The target is a DUF5063 domain-containing protein from Nostoc: MLLLSIFTICRILFSNWYKYCDWAEGYSDNPEQDIITARKLLAELHLGIIDLLEIDLPDMNCEEEVETVRSSYELSSIYQRLKILPIDNYWDVFEPLNLEDNQPVLNSIIDDLNDIYQDLKRGLIIYNQAYFMEALWEWCFHFEIHWGAHLVGAQRAIHNYFS

The starting design is a minibinder of 81 residues: SYEEAFEEAKQNALDAMALLEEAEANADGDADADLIDDLEDNLMVLMFDLFAVVLNELDAQGKSDLEAPFESIDIAKNALQ

The two are predicted to dock like this:
Amino acid sequence: MLLLSIFTICRILFSNWYKYCDWAEGYSDNPEQDIITARKLLAELHLGIIDLLEIDLPDMNCEEEVETVRSSYELSSIYQRLKILPIDNYWDVFEPLNLEDNQPVLNSIIDDLNDIYQDLKRGLIIYNQAYFMEALWEWCFHFEIHWGAHLVGAQRAIHNYFS
Amino acid sequence: SYEEAFEEAKQNALDAMALLEEAEANADGDADADLIDDLEDNLMVLMFDLFAVVLNELDAQGKSDLEAPFESIDIAKNALQ
């Protein structure tokens, strides 16, 4: 049971994570098709990370080799690639469960998709150097504190565009 | 050599699978939950060690970043059934 679940989740993660990163690093000249593709990719990322979060990952030692990989990663931006999208800015609320906060903030789908790309790609680099468990921890941790909020924010804005 | 590293990692994972299966078969309610958790953690670590052995070989063979992770999962899965 556990072994088959892990193989299935890892295969789904790699398919979806690589598809997103390949899309982000690629080229598009069709704004409407590009945002249609992004919507599907974001949904696949969301399901994949929820499946991953259900795995009770073992406690990890902090690996100095992983920190070296992380610090040696060259940060690349996909902002120019994302400017083809037909929308960008949208209104958001920083703390949606704080019912006293009525101050909307201006967010950016382009920033969201770039931030998601950075967190996913960093983990793929760690994974490709055979630090598999560390990469899984990386994605789960940063989903909670970083790219998860960007994912759902972008999904909400894109959903409104197609509504 | 790759063949020696592969067989060692494979056997370690198979041994861990057998220990977990035995523990699950002998579980008496909640009494053995900590043991089962420890064996699951150990199996998971050993399974990813096997992934690492295969992926390092595929990288040495020049497999692409798109192919190598999928192929390593398939090879490891077939080895452990």

The site is a largely helical, hydrophobic surface. From the binder's second helix, M44, M47 and F48 cover a patch that includes target I6, F7, C10, F132 and M133. The third helix lies along target F7, R11, F14 and Y18, with binder D74 forming a salt bridge to R11. All structures and outcomes here come from computation, and none is a laboratory measurement. Each candidate is made from the best design so far, the incumbent, and compared with it.

The first candidate carries A76R, in the third helix, and its predicted affinity for the target decreases relative to the start. The small alanine rests against target F7, whereas the arginine variant cannot be placed on the target with confidence. A long, charged side chain probably fits poorly beside that ring.

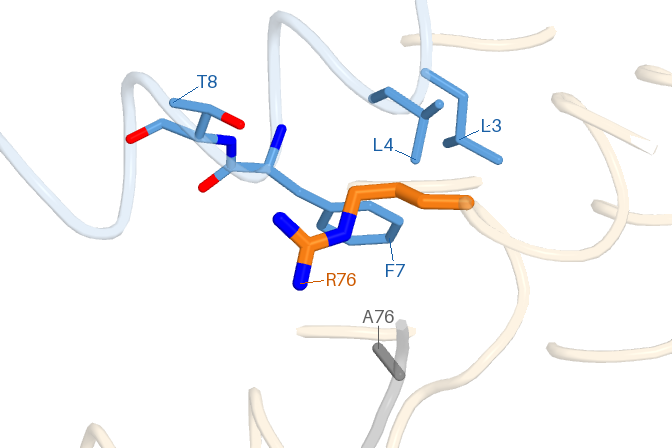
A76R laid onto the earlier pose near target L4, F7 and T8, with the old side chain gray, the new one orange and target residues blue. In every panel, a dashed line is a polar contact in that particular model; some don't hold up in repeat predictions, and the text doesn't count them.

Swapping E40S and F51Q together, both in the second helix, is expected to make the binder stick less tightly. Binder E40 has no consistent partner in the incumbent, while F51 leans on target F132. The candidate yields no reliable pose, and the loss cannot be assigned to either swap alone.

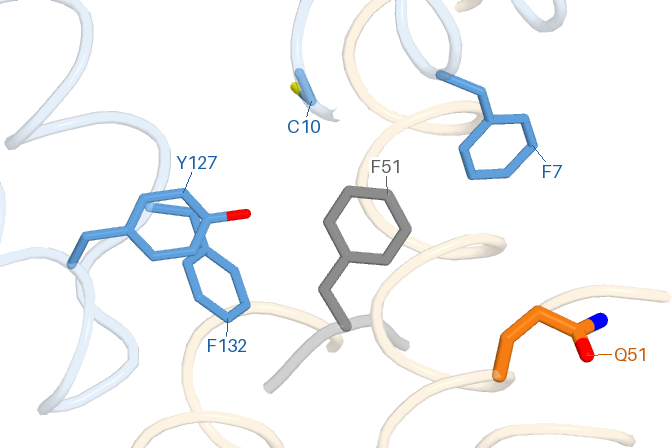
F51Q laid onto the earlier pose, with target F7, C10, Y127 and F132.

The D37K variant shows improved binding in the model. The aspartate, in the second helix, makes no lasting contact with the target. Lysine forms a salt bridge with target D56 and a hydrogen bond to its backbone, so a longer, positive side chain appears to suit this acidic loop position. This candidate becomes the incumbent.

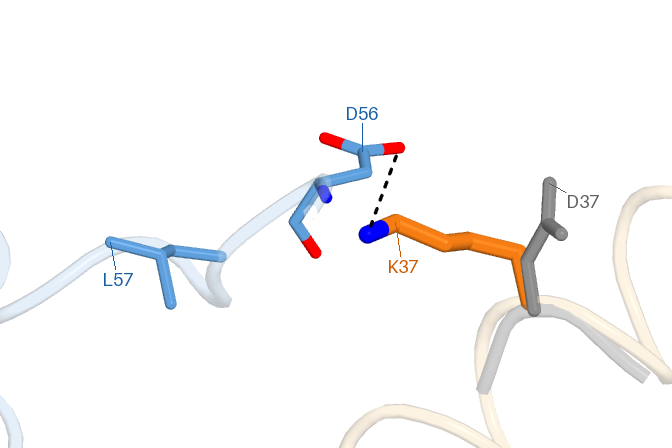
D37K beside target D56 and L57.

Following F48W, predicted affinity is maintained. Binder F48 sits at the heart of the interface, among target I6, F7, C10, F132, M133 and L136, and tryptophan keeps all of these except L136. The pocket seems to accept a larger aromatic ring without rewarding it, and the incumbent keeps its phenylalanine.

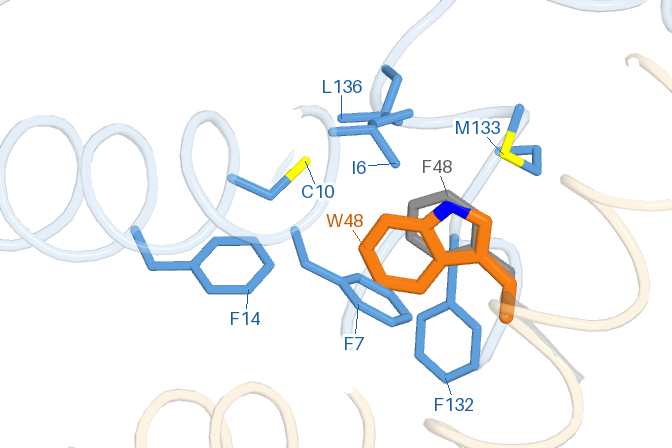
F48W among target I6, F7, C10, F132, M133 and L136.

With I73M, the binder is predicted to stick about as tightly as before. From the third helix, isoleucine touches target F7, C10 and R11. Methionine trades F7 for F14, and the neighboring binder D74 stops packing against R11. One hydrophobic arrangement is apparently as serviceable as the other, and the swap is not kept.

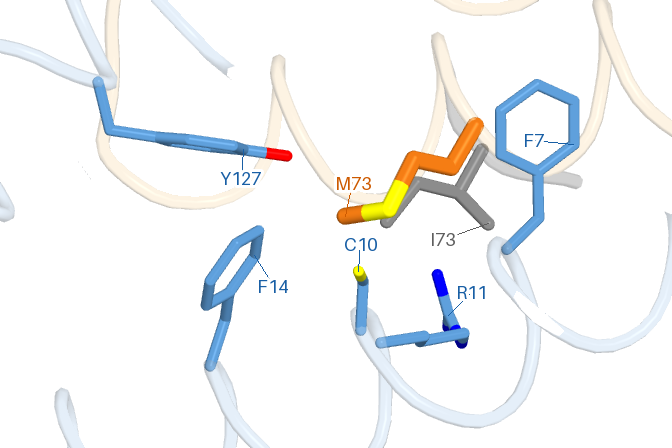
I73M with target F7, C10, R11 and F14.

The E40M variant shows greatly reduced binding in the model. In the current incumbent, E40 lies against target L3, which might seem to invite a hydrophobic replacement. Yet with methionine there is no dependable pose, and the contacts do not explain so large a loss. Glutamate stays.

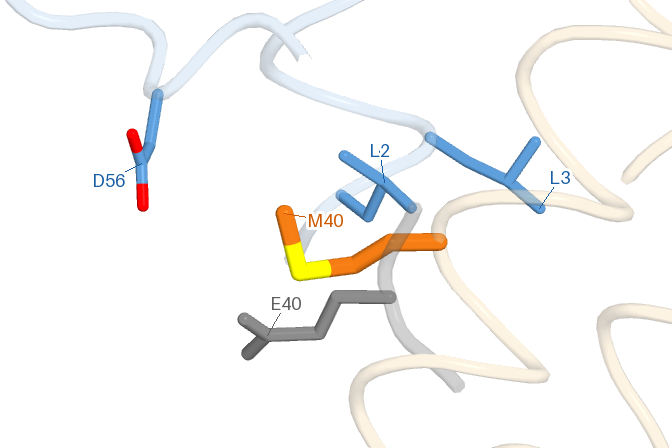
E40M near target L2, L3 and D56.

Computed affinity after E24R, a charge reversal in the first helix, stays level with that of the incumbent. Neither side chain engages the target steadily, which probably explains the indifference. Binder K37 adds some packing against target D56, with no evident benefit, and the swap is set aside.

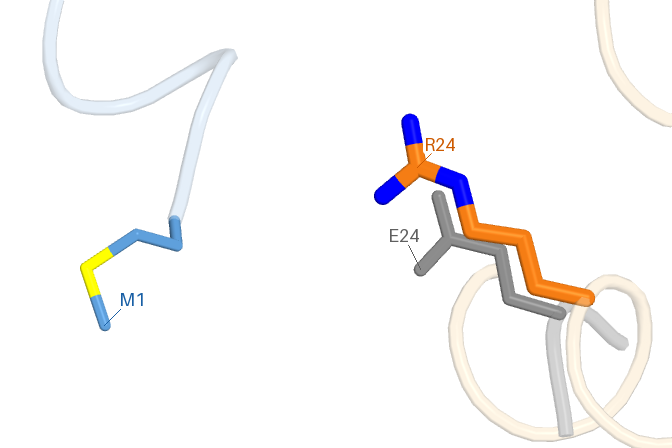
E24R shown with target M1.

Put simply, F70L makes the modelled binder stick more tightly. In the third helix, phenylalanine spreads over target R11, F14 and S15. Leucine touches only R11, and binder L80 also loses its contact with target L4. A smaller hydrophobic group may sit more comfortably against the target helix, although the contacts alone do not account for the gain. The new incumbent carries D37K and F70L.

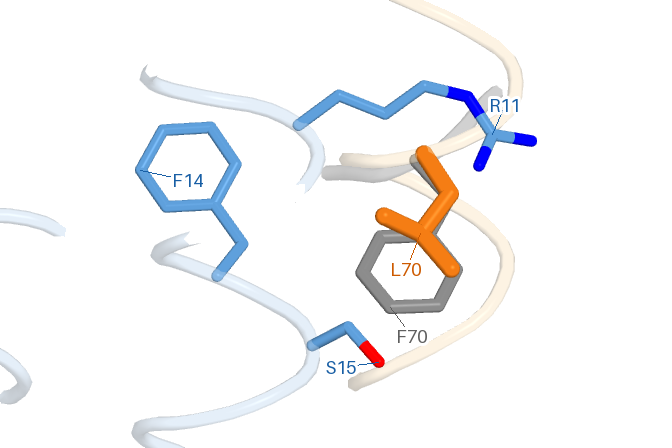
F70L against target R11, F14 and S15.

The candidate with F51Q alone shows sharply reduced predicted binding. The incumbent's F51 nestles among the target aromatics F7, F14, Y127 and F132. Glutamine hydrogen-bonds to Y127 and still touches F132, but it leaves F7 and F14, and the binder adopts a different pose. In this background, the new bond seems unable to make up for the lost aromatic packing. The incumbent stands.

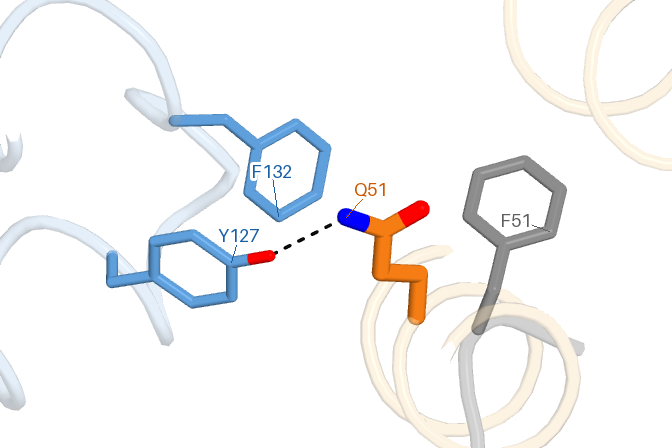
F51Q with target Y127 and F132, the old binder laid onto the new pose.

Following L70D, predicted affinity decreases. Aspartate replaces leucine's packing on target R11 with a salt bridge. Elsewhere, binder E40 and L55 gain contacts, while binder F48, F51 and A52 part from target F7, Y127 and F132, respectively. Stripping water from a carboxylate is costly, and the salt bridge may not repay that cost here. Leucine is retained.

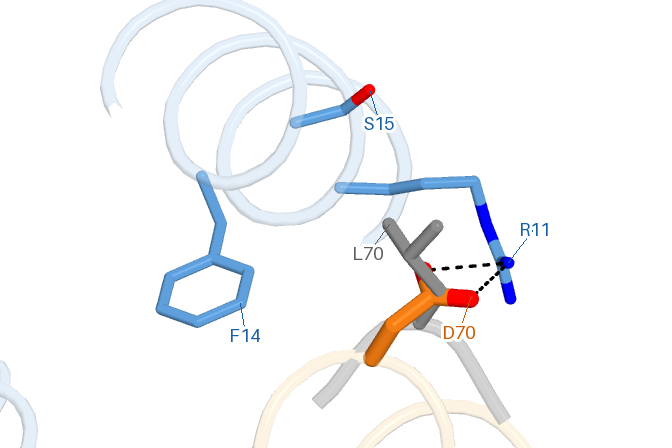
L70D beside target R11, F14 and S15.

Together, F51Q and D59K are predicted to make the binder stick far more tightly. Q51 again hydrogen-bonds to target Y127, this time lying against both F7 and F132. Farther along the second helix, where D59 has no regular partner, lysine donates a hydrogen bond to the backbone of target N128. Binder L55 gains target N128 and A130, and the backbone hydrogen bond of binder loop residue D65 moves from target Y18 to N128. Binder M44 and A52 give up target I6 and F132, respectively.

Because F51Q alone fares so poorly on the same incumbent, D59K is what separates the two candidates. The lysine plausibly anchors a pose in which glutamine is useful, though its effect without glutamine is untested. Both swaps pass into the new incumbent.

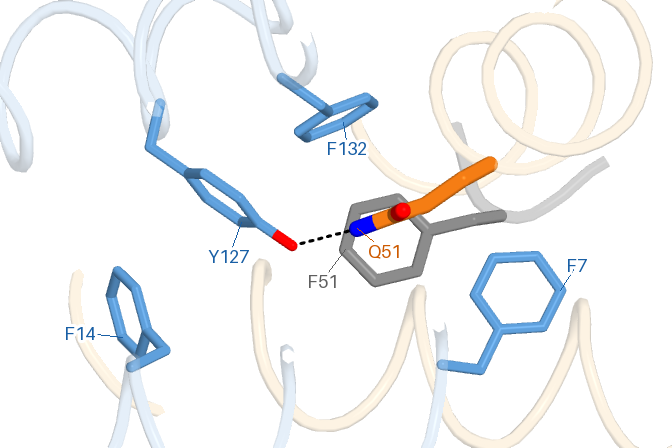
F51Q among target F7, F14, Y127 and F132.

The variant combining L70V and A76Y shows much weaker computed binding. Leucine now touches target R11 and F14, but the shorter valine reaches only F14. Tyrosine keeps alanine's contact with target F7, while binder F48 loses that ring and binder D65 loses its bond to target N128, among other shifts. Crowding at 76 or valine's poorer reach and helix propensity could be responsible; the pair does not distinguish them. Neither is kept.

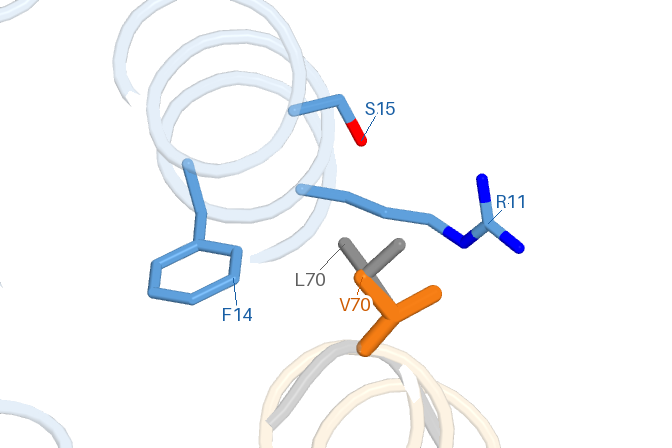
L70V with target R11, F14 and S15.

Predicted affinity is maintained after K37Y. Tyrosine gives up the salt bridge, hydrogen bond and packing that lysine makes with target D56, and finds no stable substitute. This qualifies the earlier reading of D37K: removing a negative charge near D56 may matter more than forming a bond to it. The incumbent keeps lysine.

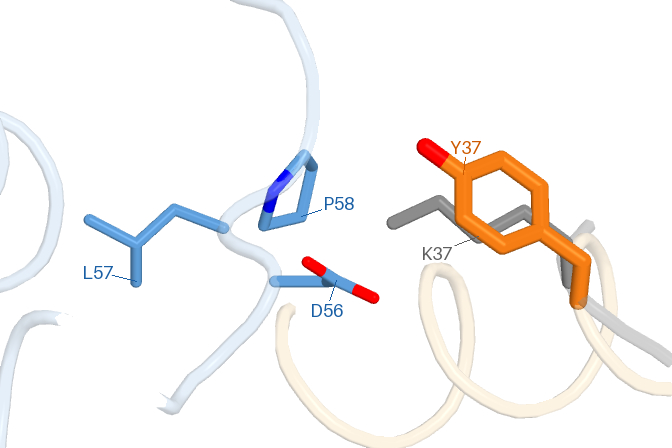
K37Y near target D56, L57 and P58.

The pair D41Y and Q51M makes the binder stick less tightly in the model. In the second helix, Y41 adds target M133 to the aspartate's contact with P58. M51 still meets target F7 and F132 but lacks the hydrogen bond to Y127. Binder K37 also loses its bond to the target D56 backbone, and binder M44 and F48 shed some packing. The lost polar bonds may outweigh the added hydrophobic surface, but neither swap is isolated, and both are dropped.

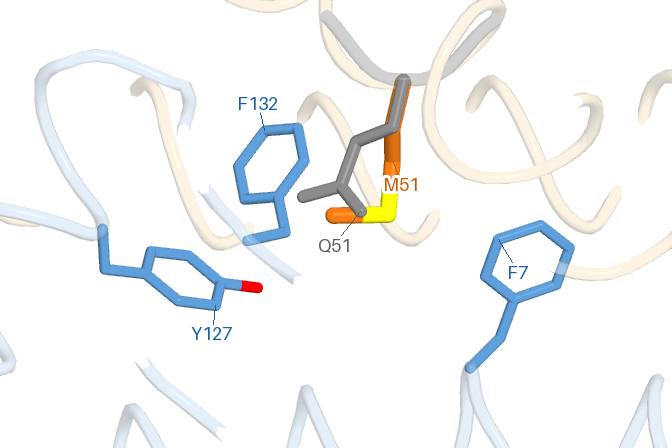
Q51M with target F7, Y127 and F132.

The V45Y variant shows essentially unchanged predicted binding. Valine, in the second helix, only grazes target M133, whereas tyrosine settles against both P58 and M133. Extra coverage at this edge of the site appears to add little, and the incumbent is unchanged.

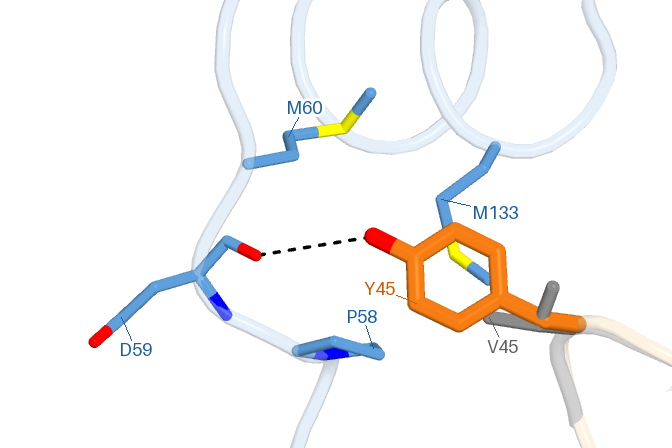
V45Y near target P58, D59, M60 and M133.

The best design carries D37K, F51Q, D59K and F70L. Its interface is modelled with confidence, and it is predicted to bind far better than the start.

Its sequence is: SYEEAFEEAKQNALDAMALLEEAEANADGDADADLIKDLEDNLMVLMFDLQAVVLNELKAQGKSDLEAPLESIDIAKNALQ

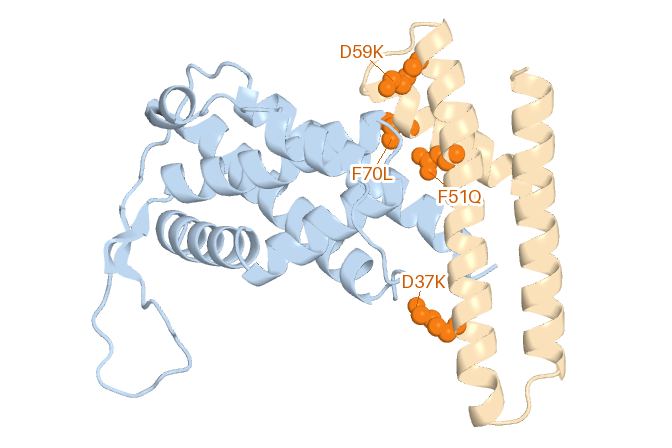
The whole final complex, with the target pale blue, the binder pale orange and the side chains that differ from the start as orange spheres.

Against this target, the predictions favor a hydrophobic center presented by two helices. Binder M44, M47, F48 and I73 cover the surface around target F7, C10, F132 and M133, with tryptophan tolerated at 48 and methionine at 73. At binder position 70, facing target R11 and F14, a medium-sized aliphatic leucine is preferred to phenylalanine or aspartate. Position 76 is most safely left as alanine, since both candidates that enlarge it fare worse, although one also carries another swap.

Around that center, the predictions favor well-placed polar groups. The strongest combination is binder Q51 with K59, bonding to target Y127 and the backbone of N128; without K59, phenylalanine serves much better at 51. Binder position 37 does better with lysine or tyrosine than with an acid near target D56, and E40 is best retained. The changes to avoid are glutamine at 51 on its own, methionine at 40, aspartate at 70 and arginine at 76. Added contact, whether a salt bridge at 70 or a ring at 45, does not by itself raise predicted affinity.